Student: What chemical problem does this site on bacterial large ribosomal subunit protein uL13 pose?

Tutor: It mixes positively charged arginines and lysines with histidines and exposed hydrophobic side chains, so a binder must accommodate both charge and grease. All structures and binding outcomes here are computed, not measured.

Student: Here is the target: MNRTLHTVDATLLTPGRLASRIAGLLMGKHKPDYLPYTDCGDQVKVINTSAMKLNPKKLAVTEIKYHTLHPGGLKRRLAKTYTTQQLLRHAVNNMLPKNKLRDRMLKRLTIE

And the starting nanobody, our first template: QVQLVESGGGLVQPRGSLRLSCAASGFIEEFDYISWYRQAPGKEREMVSTIVTFTDSTNYSDSVKGRFTISRDNAKNTVYLHMNSLKPEDTAVYYCNAWDPDLNPWGQGTQVTVSS

Folding the sequences together gives this model.
Amino acid sequence: MNRTLHTVDATLLTPGRLASRIAGLLMGKHKPDYLPYTDCGDQVKVINTSAMKLNPKKLAVTEIKYHTLHPGGLKRRLAKTYTTQQLLRHAVNNMLPKNKLRDRMLKRLTIE
Amino acid sequence: QVQLVESGGGLVQPRGSLRLSCAASGFIEEFDYISWYRQAPGKEREMVSTIVTFTDSTNYSDSVKGRFTISRDNAKNTVYLHMNSLKPEDTAVYYCNAWDPDLNPWGQGTQVTVSS
Repeated sequence: MNRTLHTVDATLLTPGRLASRIAGLLMGKHKPDYLPYTDCGDQVKVINTSAMKLNPKKLAVTEIKYHTLHPGGLKRRLAKTYTTQQLLRHAVNNMLPKNKLRDRMLKRLTIE
Repeated sequence: QVQLVESGGGLVQPRGSLRLSCAASGFIEEFDYISWYRQAPGKEREMVSTIVTFTDSTNYSDSVKGRFTISRDNAKNTVYLHMNSLKPEDTAVYYCNAWDPDLNPWGQGTQVTVSS
């Protein structure tokens, strides 16, 4: 299985648009031999995340779910408390298929 | 909405060459992928080649790798498929497709026939 490294420039892209592009590459939707449930995607490196287009008002009210080791397990925090890299990774995670391959795809994502 | 119009198909002898063009009515760089598909009689439509617009990465099916080249000219909003060393099994209707999360336009296709 041949994997290519793609360098994706985050400059002036919203997290949603950028995450959509990243998720497609991680899944391998650009490949002629793409099959769902086959781990055929590529590696992705994201650069220039400091120039990503963010909406401060939206970040201040958007909640992100996360798991803890405590009883209850699931907590929520405002998006504004996260780093740019964490926000992007969360957006990509939300756009990937909810299957066993998701964690493998996310391991191929490097965010600078 | 974006319209795609293919051209450049025709009848060609084996080992010949053709260049297909796909002209878009809008900016092709706003899509994530621009692809060429083909459909031979009685067969399912298959992806032949794709260009990832935001990285310029290209991919080819095994059946055309080394013989076909996808390229683009953003100034003309046009994508090309350069076909070399053509074989009778390349005979098909060739379709241009563009994709992003919101839009997935298709062209009407152009016939390529490679004589035996």

Numbering is sequential along each chain, and swaps are always in the binder. What about Y33F+P101G+L103D?

Tutor: Tyr33 rests against target Lys29 and His30, Pro101 grazes target Arg17 and Ser20, and Leu103 has no lasting contact. The mutant is a predicted loss. Phe33 adds target Gly24 and Leu25, and binder Thr50 hydrogen-bonds to the target's His30 backbone, but glycine may loosen CDR3.

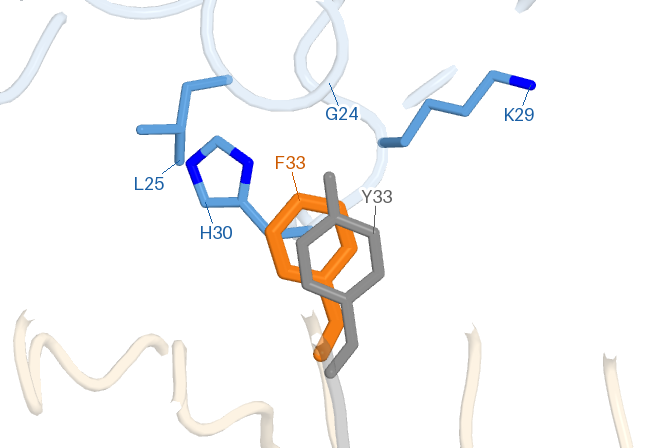
Y33F beside target Gly24, Leu25, Lys29 and His30, with the old side chain gray, the new orange and the target blue. Here and below, any dashes link polar atoms that lie close in one sampled model; some don't hold up in repeat predictions, and the text doesn't count them.

Student: And E30Q+D32H+F54K?

Tutor: Glu30 makes a backbone hydrogen bond with target Arg17, Asp32 salt-bridges target Arg17 and Arg21, and Phe54 covers target Val8, Arg21 and Leu25. The predicted effect is strongly negative. No reliable pose emerges, perhaps because two acids disappear and a lysine faces a positive surface.

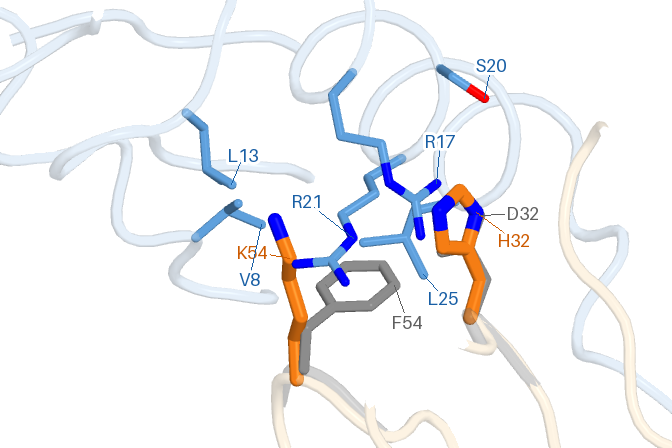
D32H and F54K, overlaid on the template's pose, near target Arg17, Arg21 and Leu25.

Student: What of Y33F+D100N+P101D?

Tutor: Besides Tyr33 and Pro101, this changes Asp100, which brushes target Arg17. It is predicted to weaken binding greatly. Phe33 spreads as before, and binder Asp32 and Trp99 gain packing on target Arg21 and Lys29, so contacts don't explain the loss.

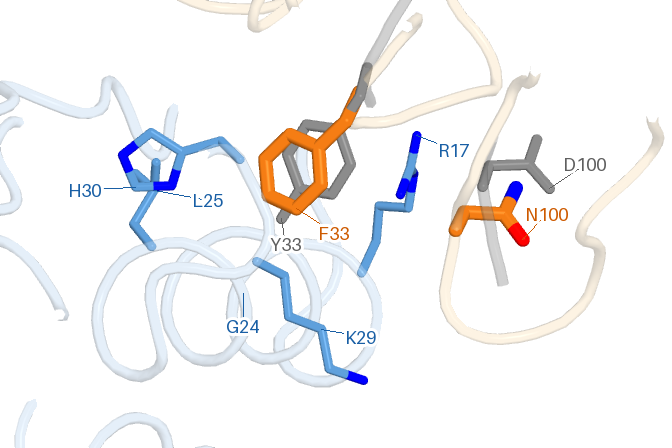
Y33F and D100N with target Arg17, Leu25, Lys29 and His30.

Student: And D100N alone?

Tutor: Removing the charge that brushes target Arg17 is predicted to improve binding, and this mutant becomes the template. Asn100 touches that arginine just as lightly, leaving the reason unclear.

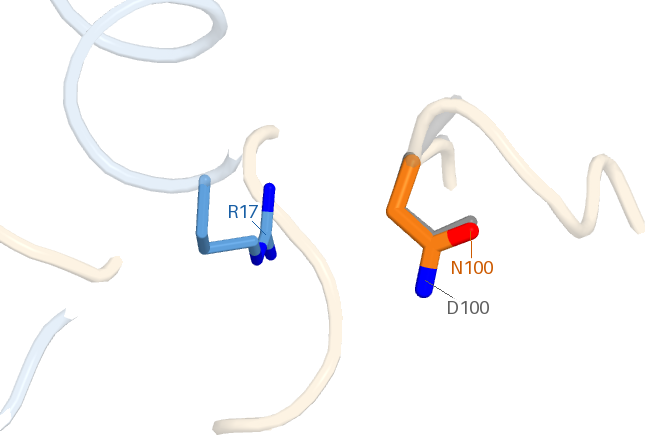
D100N near target Arg17.

Student: What does S57R do?

Tutor: Ser57, in CDR2, skims target His6. The swap brings a large predicted loss. Arginine packs against His6 and hydrogen-bonds to the target's Leu5 backbone, but binder Ser61 leaves target Pro32, possibly reflecting a shifted fit.

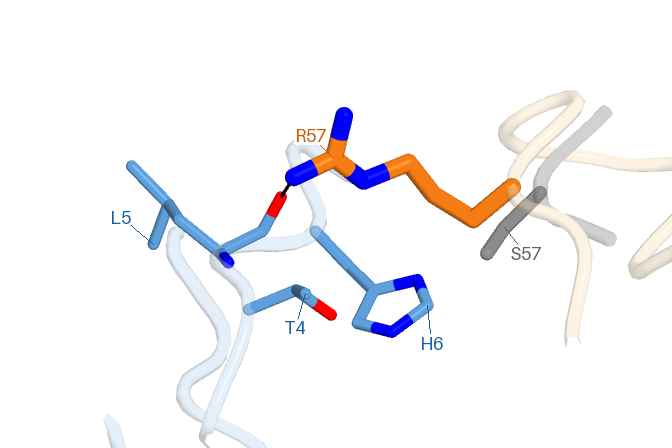
S57R beside target Thr4, Leu5 and His6.

Student: How about Y33F by itself?

Tutor: In this template Tyr33 leans on target His30. Removing its hydroxyl is predicted to be very harmful. Phe33 adds target Gly24 and Lys29, and Thr50 gains its hydrogen bond, so again more contacts don't mean a better design.

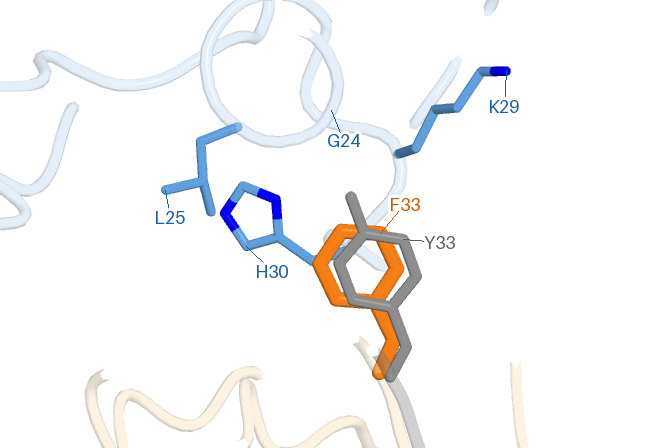
Y33F among target Gly24, Leu25, Lys29 and His30.

Student: And D32N+S57R+P101H?

Tutor: Asp32 pairs with both target arginines, while Ser57 and Pro101 touch only lightly. Binding is predicted to weaken sharply. The placement becomes uncertain, possibly because the salt bridges go without adequate compensation.

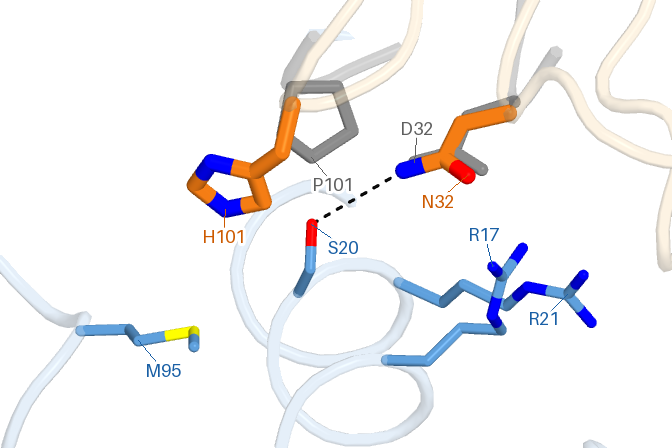
D32N and P101H with target Arg17, Ser20, Arg21 and Met95.

Student: What about E30L+F54L+P101M?

Tutor: This alters Glu30 and Pro101, both by target Arg17, and Phe54 on the hydrophobic patch. The predicted loss is large, with no dependable pose. Leucine may cover the patch less fully than a ring.

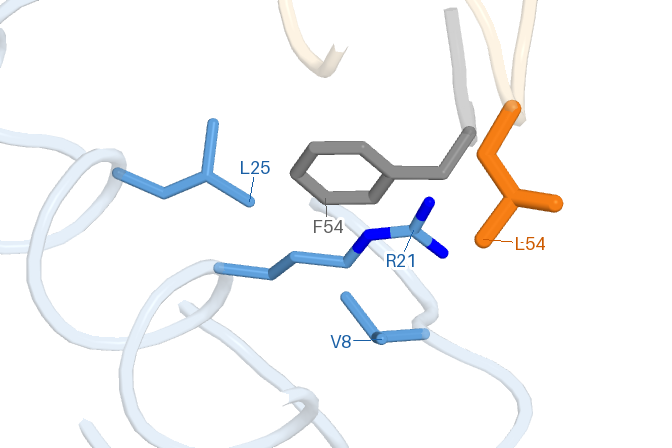
F54L, overlaid on the template's pose, against target Val8, Arg21 and Leu25.

Student: And E30Q+T50L+F54L?

Tutor: Glu30 and Phe54 change again, with Thr50, which sits against target His30. This is predicted to impair binding severely, and docking is unresolved. The shared F54L is a suspect, though position 30 also changes both times.

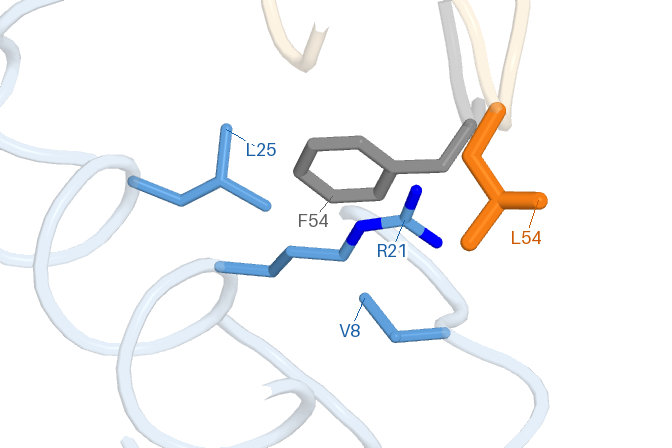
F54L, superimposed on the template's pose, with target Val8, Arg21 and Leu25.

Student: What does P101H do alone?

Tutor: Pro101 just reaches target Arg17 and Ser20. The predicted effect is heavily negative. Histidine only grazes Ser20, so proline's loop rigidity may be lost here with nothing in return.

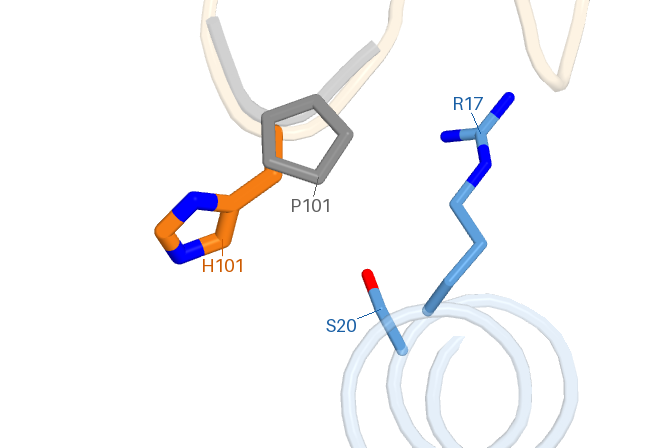
P101H near target Arg17 and Ser20.

Student: And D32Q+S57L+P101Q?

Tutor: These replace Asp32's salt bridges and the light touches of Ser57 and Pro101. The mutant is predicted to be very harmful and has no trustworthy pose. Uncompensated loss of charge pairing could again contribute.

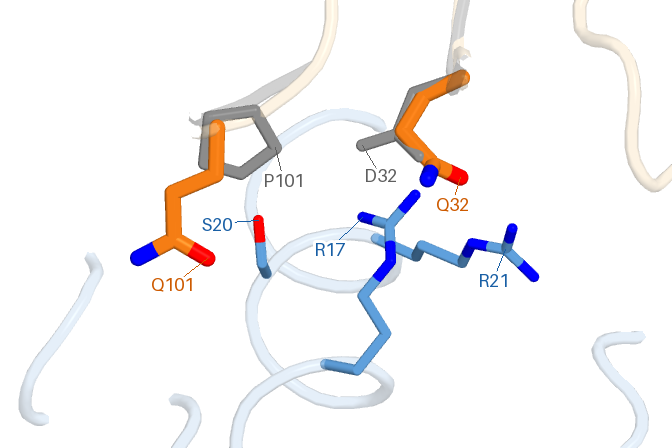
D32Q and P101Q, overlaid on the template's pose, near target Arg17, Ser20 and Arg21.

Student: How does E30D+D32I+V52S fare?

Tutor: Glu30 and Asp32 engage target Arg17, and Val52 nestles against target Leu25 and His30. A large predicted loss follows, without a settled pose. Isoleucine cannot pair with arginines and serine offers little hydrophobic surface, so either could be responsible.

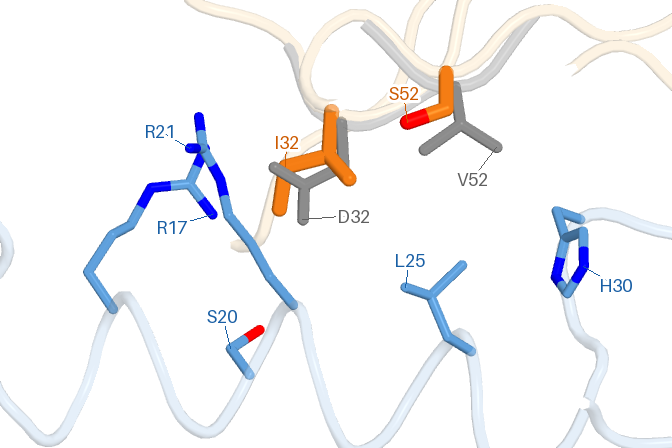
D32I and V52S, overlaid on the template's pose, with target Arg17, Arg21, Leu25 and His30.

Student: What about F31K?

Tutor: Binder Phe31 has no persistent target contact. The swap is predicted to impair binding. Lysine brushes target Arg21, so like charges may repel, or the ring may have supported CDR1.

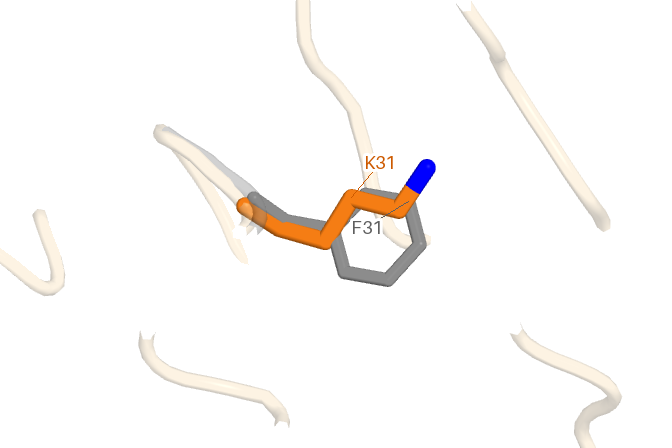
F31K, with no target residue near enough to draw.

Student: And F31M+F54T+P101G?

Tutor: Of the three old residues, only Phe54 packs firmly, on target Val8, Arg21 and Leu25. The predicted effect is strongly negative, and the pose is unreliable. Threonine is probably too small for that patch, though the loop swaps may contribute.

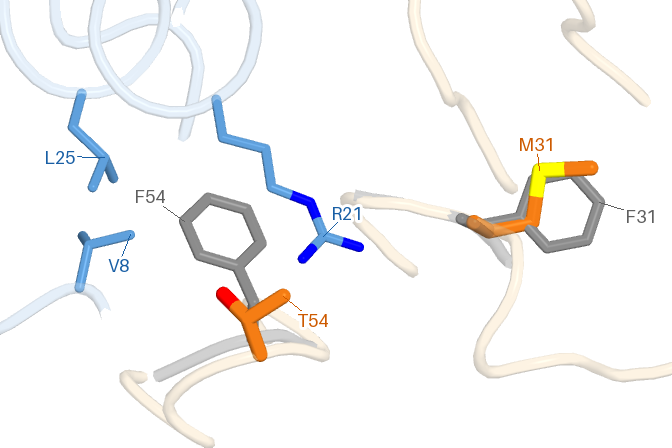
F54T and F31M, overlaid on the template's pose, with target Val8, Arg21 and Leu25.

Student: What of D32N+Y33F+W99D?

Tutor: Asp32 bridges the target arginines, Tyr33 leans on target His30, and Trp99 has no stable partner. The mutant is a predicted gain and becomes the template. Asn32 hydrogen-bonds to target Ser20 and packs against Arg21, Phe33 spans target Gly24, Leu25, Lys29 and His30, and Asp99 salt-bridges that lysine. Binder Pro101 settles onto Ser20, while Asn59 leaves target Pro32. Relocating the charge pair may suit Phe33, but no swap can claim sole credit.

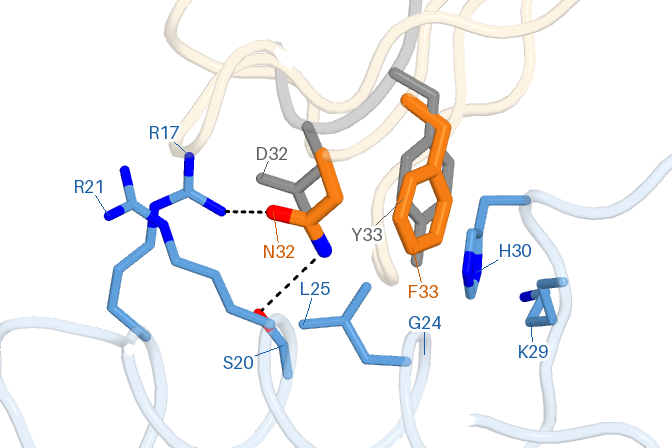
Y33F and D32N with target Ser20, Arg21, Leu25, Lys29 and His30.

Student: And N32D+V52I+T55S?

Tutor: Asn32 holds target Ser20 and Arg21, Val52 meets target Leu25 and His30, and Thr55 skims target His6 and Thr7. Binding is predicted to weaken greatly. The arginine salt bridges return, but the Ser20 bond goes, Ile52 misses Leu25, Ser55 loses touch and Phe54 leaves target Val8. Those bridges apparently cannot offset the rest.

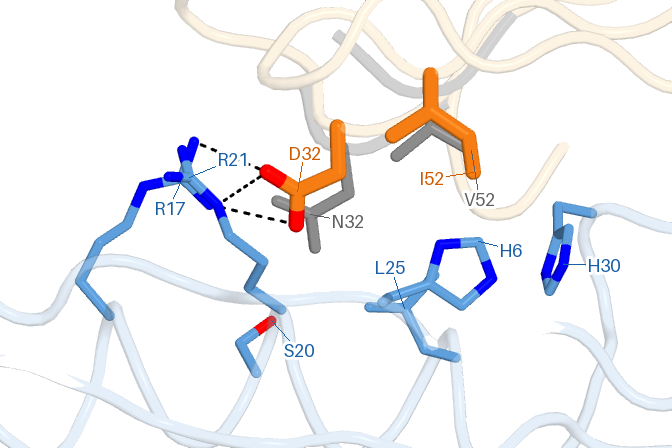
N32D and V52I with target Arg17, Ser20, Arg21, Leu25 and His30.

Student: What about E30Y+T50Q+F54E?

Tutor: Glu30 now only grazes target Arg17, Thr50 packs and hydrogen-bonds at target His30, and Phe54 covers its patch. The predicted loss is large, and no convincing pose forms. Glutamate probably suits target Val8 and Leu25 poorly, despite the neighbouring arginine.

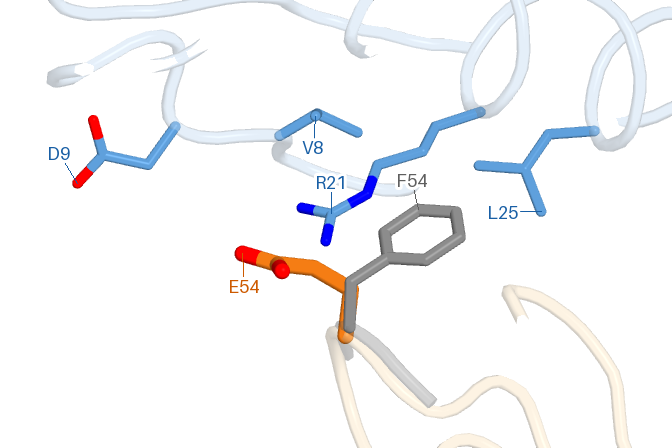
F54E, overlaid on the template's pose, near target Val8, Asp9, Arg21 and Leu25.

Student: And N32T+F54W+D99Q?

Tutor: Asn32 bonds to target Ser20, Phe54 fills the patch, and Asp99 pairs with target Lys29. This is predicted to impair binding badly, leaving the placement uncertain. Tryptophan may be too bulky, and glutamine cannot keep the salt bridge.

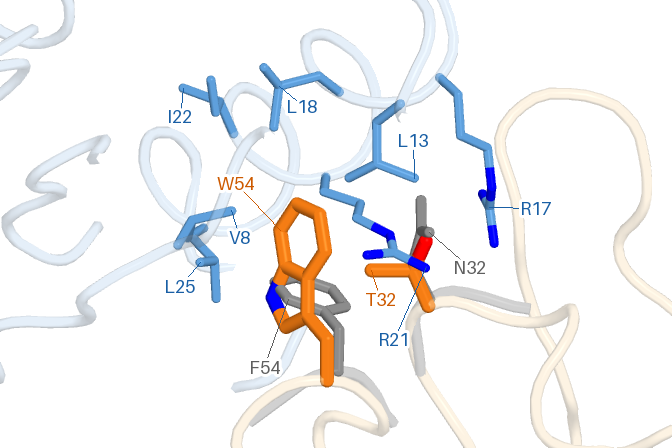
F54W and N32T, overlaid on the template's pose, with target Val8, Arg17, Arg21 and Leu25.

Student: How about V52I+S57R+P101H?

Tutor: Val52 contacts target Leu25 and His30, Ser57 skims target His6, and Pro101 rests on target Ser20. The mutant is predicted to strengthen binding and becomes the template. Ile52 keeps only His30, but Arg57 hydrogen-bonds to target His6 and the Leu5 backbone, His101 packs against target Met95, and binder Asn59 bonds to the target's His30 backbone. S57R and P101H were each predicted losses on an earlier template, so their value seems to depend on their surroundings.

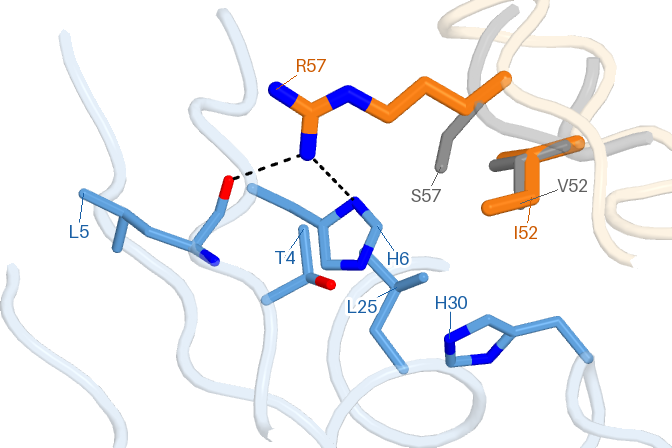
V52I and S57R with target Leu5, His6, Leu25 and His30.

Student: Which design is best overall?

Tutor: That one, carrying D32N+Y33F+V52I+S57R+W99D+D100N+P101H. It has a confidently modelled interface and a large predicted gain over the start: QVQLVESGGGLVQPRGSLRLSCAASGFIEEFNFISWYRQAPGKEREMVSTIITFTDRTNYSDSVKGRFTISRDNAKNTVYLHMNSLKPEDTAVYYCNADNHDLNPWGQGTQVTVSS

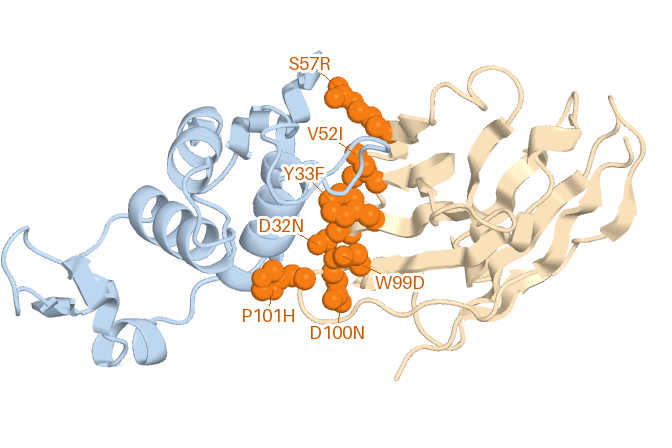
The final complex, with the target pale blue, the binder pale orange and the changed side chains as orange spheres.

Student: So what does this target want?

Tutor: The predictions favor a hydrophobic centre: binder Phe54 on target Arg21 and Leu25, Phe33 across target Gly24, Leu25, Lys29 and His30, and Thr50 and Ile52 against His30. Framework Met47 and Ser61 meet target Pro32.

Around that, they favor well-placed polar groups: Asn32 for target Ser20, an acid at 99 for target Lys29, Arg57 for target Leu5 and His6, and Asn59 for the target's His30 backbone. His101 covers target Met95, and neutral asparagine is preferred to aspartate at 100.

They argue against lysine at 31 and against replacing Phe54, where every mutant loses its pose, though always with other swaps present. Avoid assuming that every target arginine needs an acid, or that swaps act independently: Phe33, Arg57 and His101 are favored only in combination.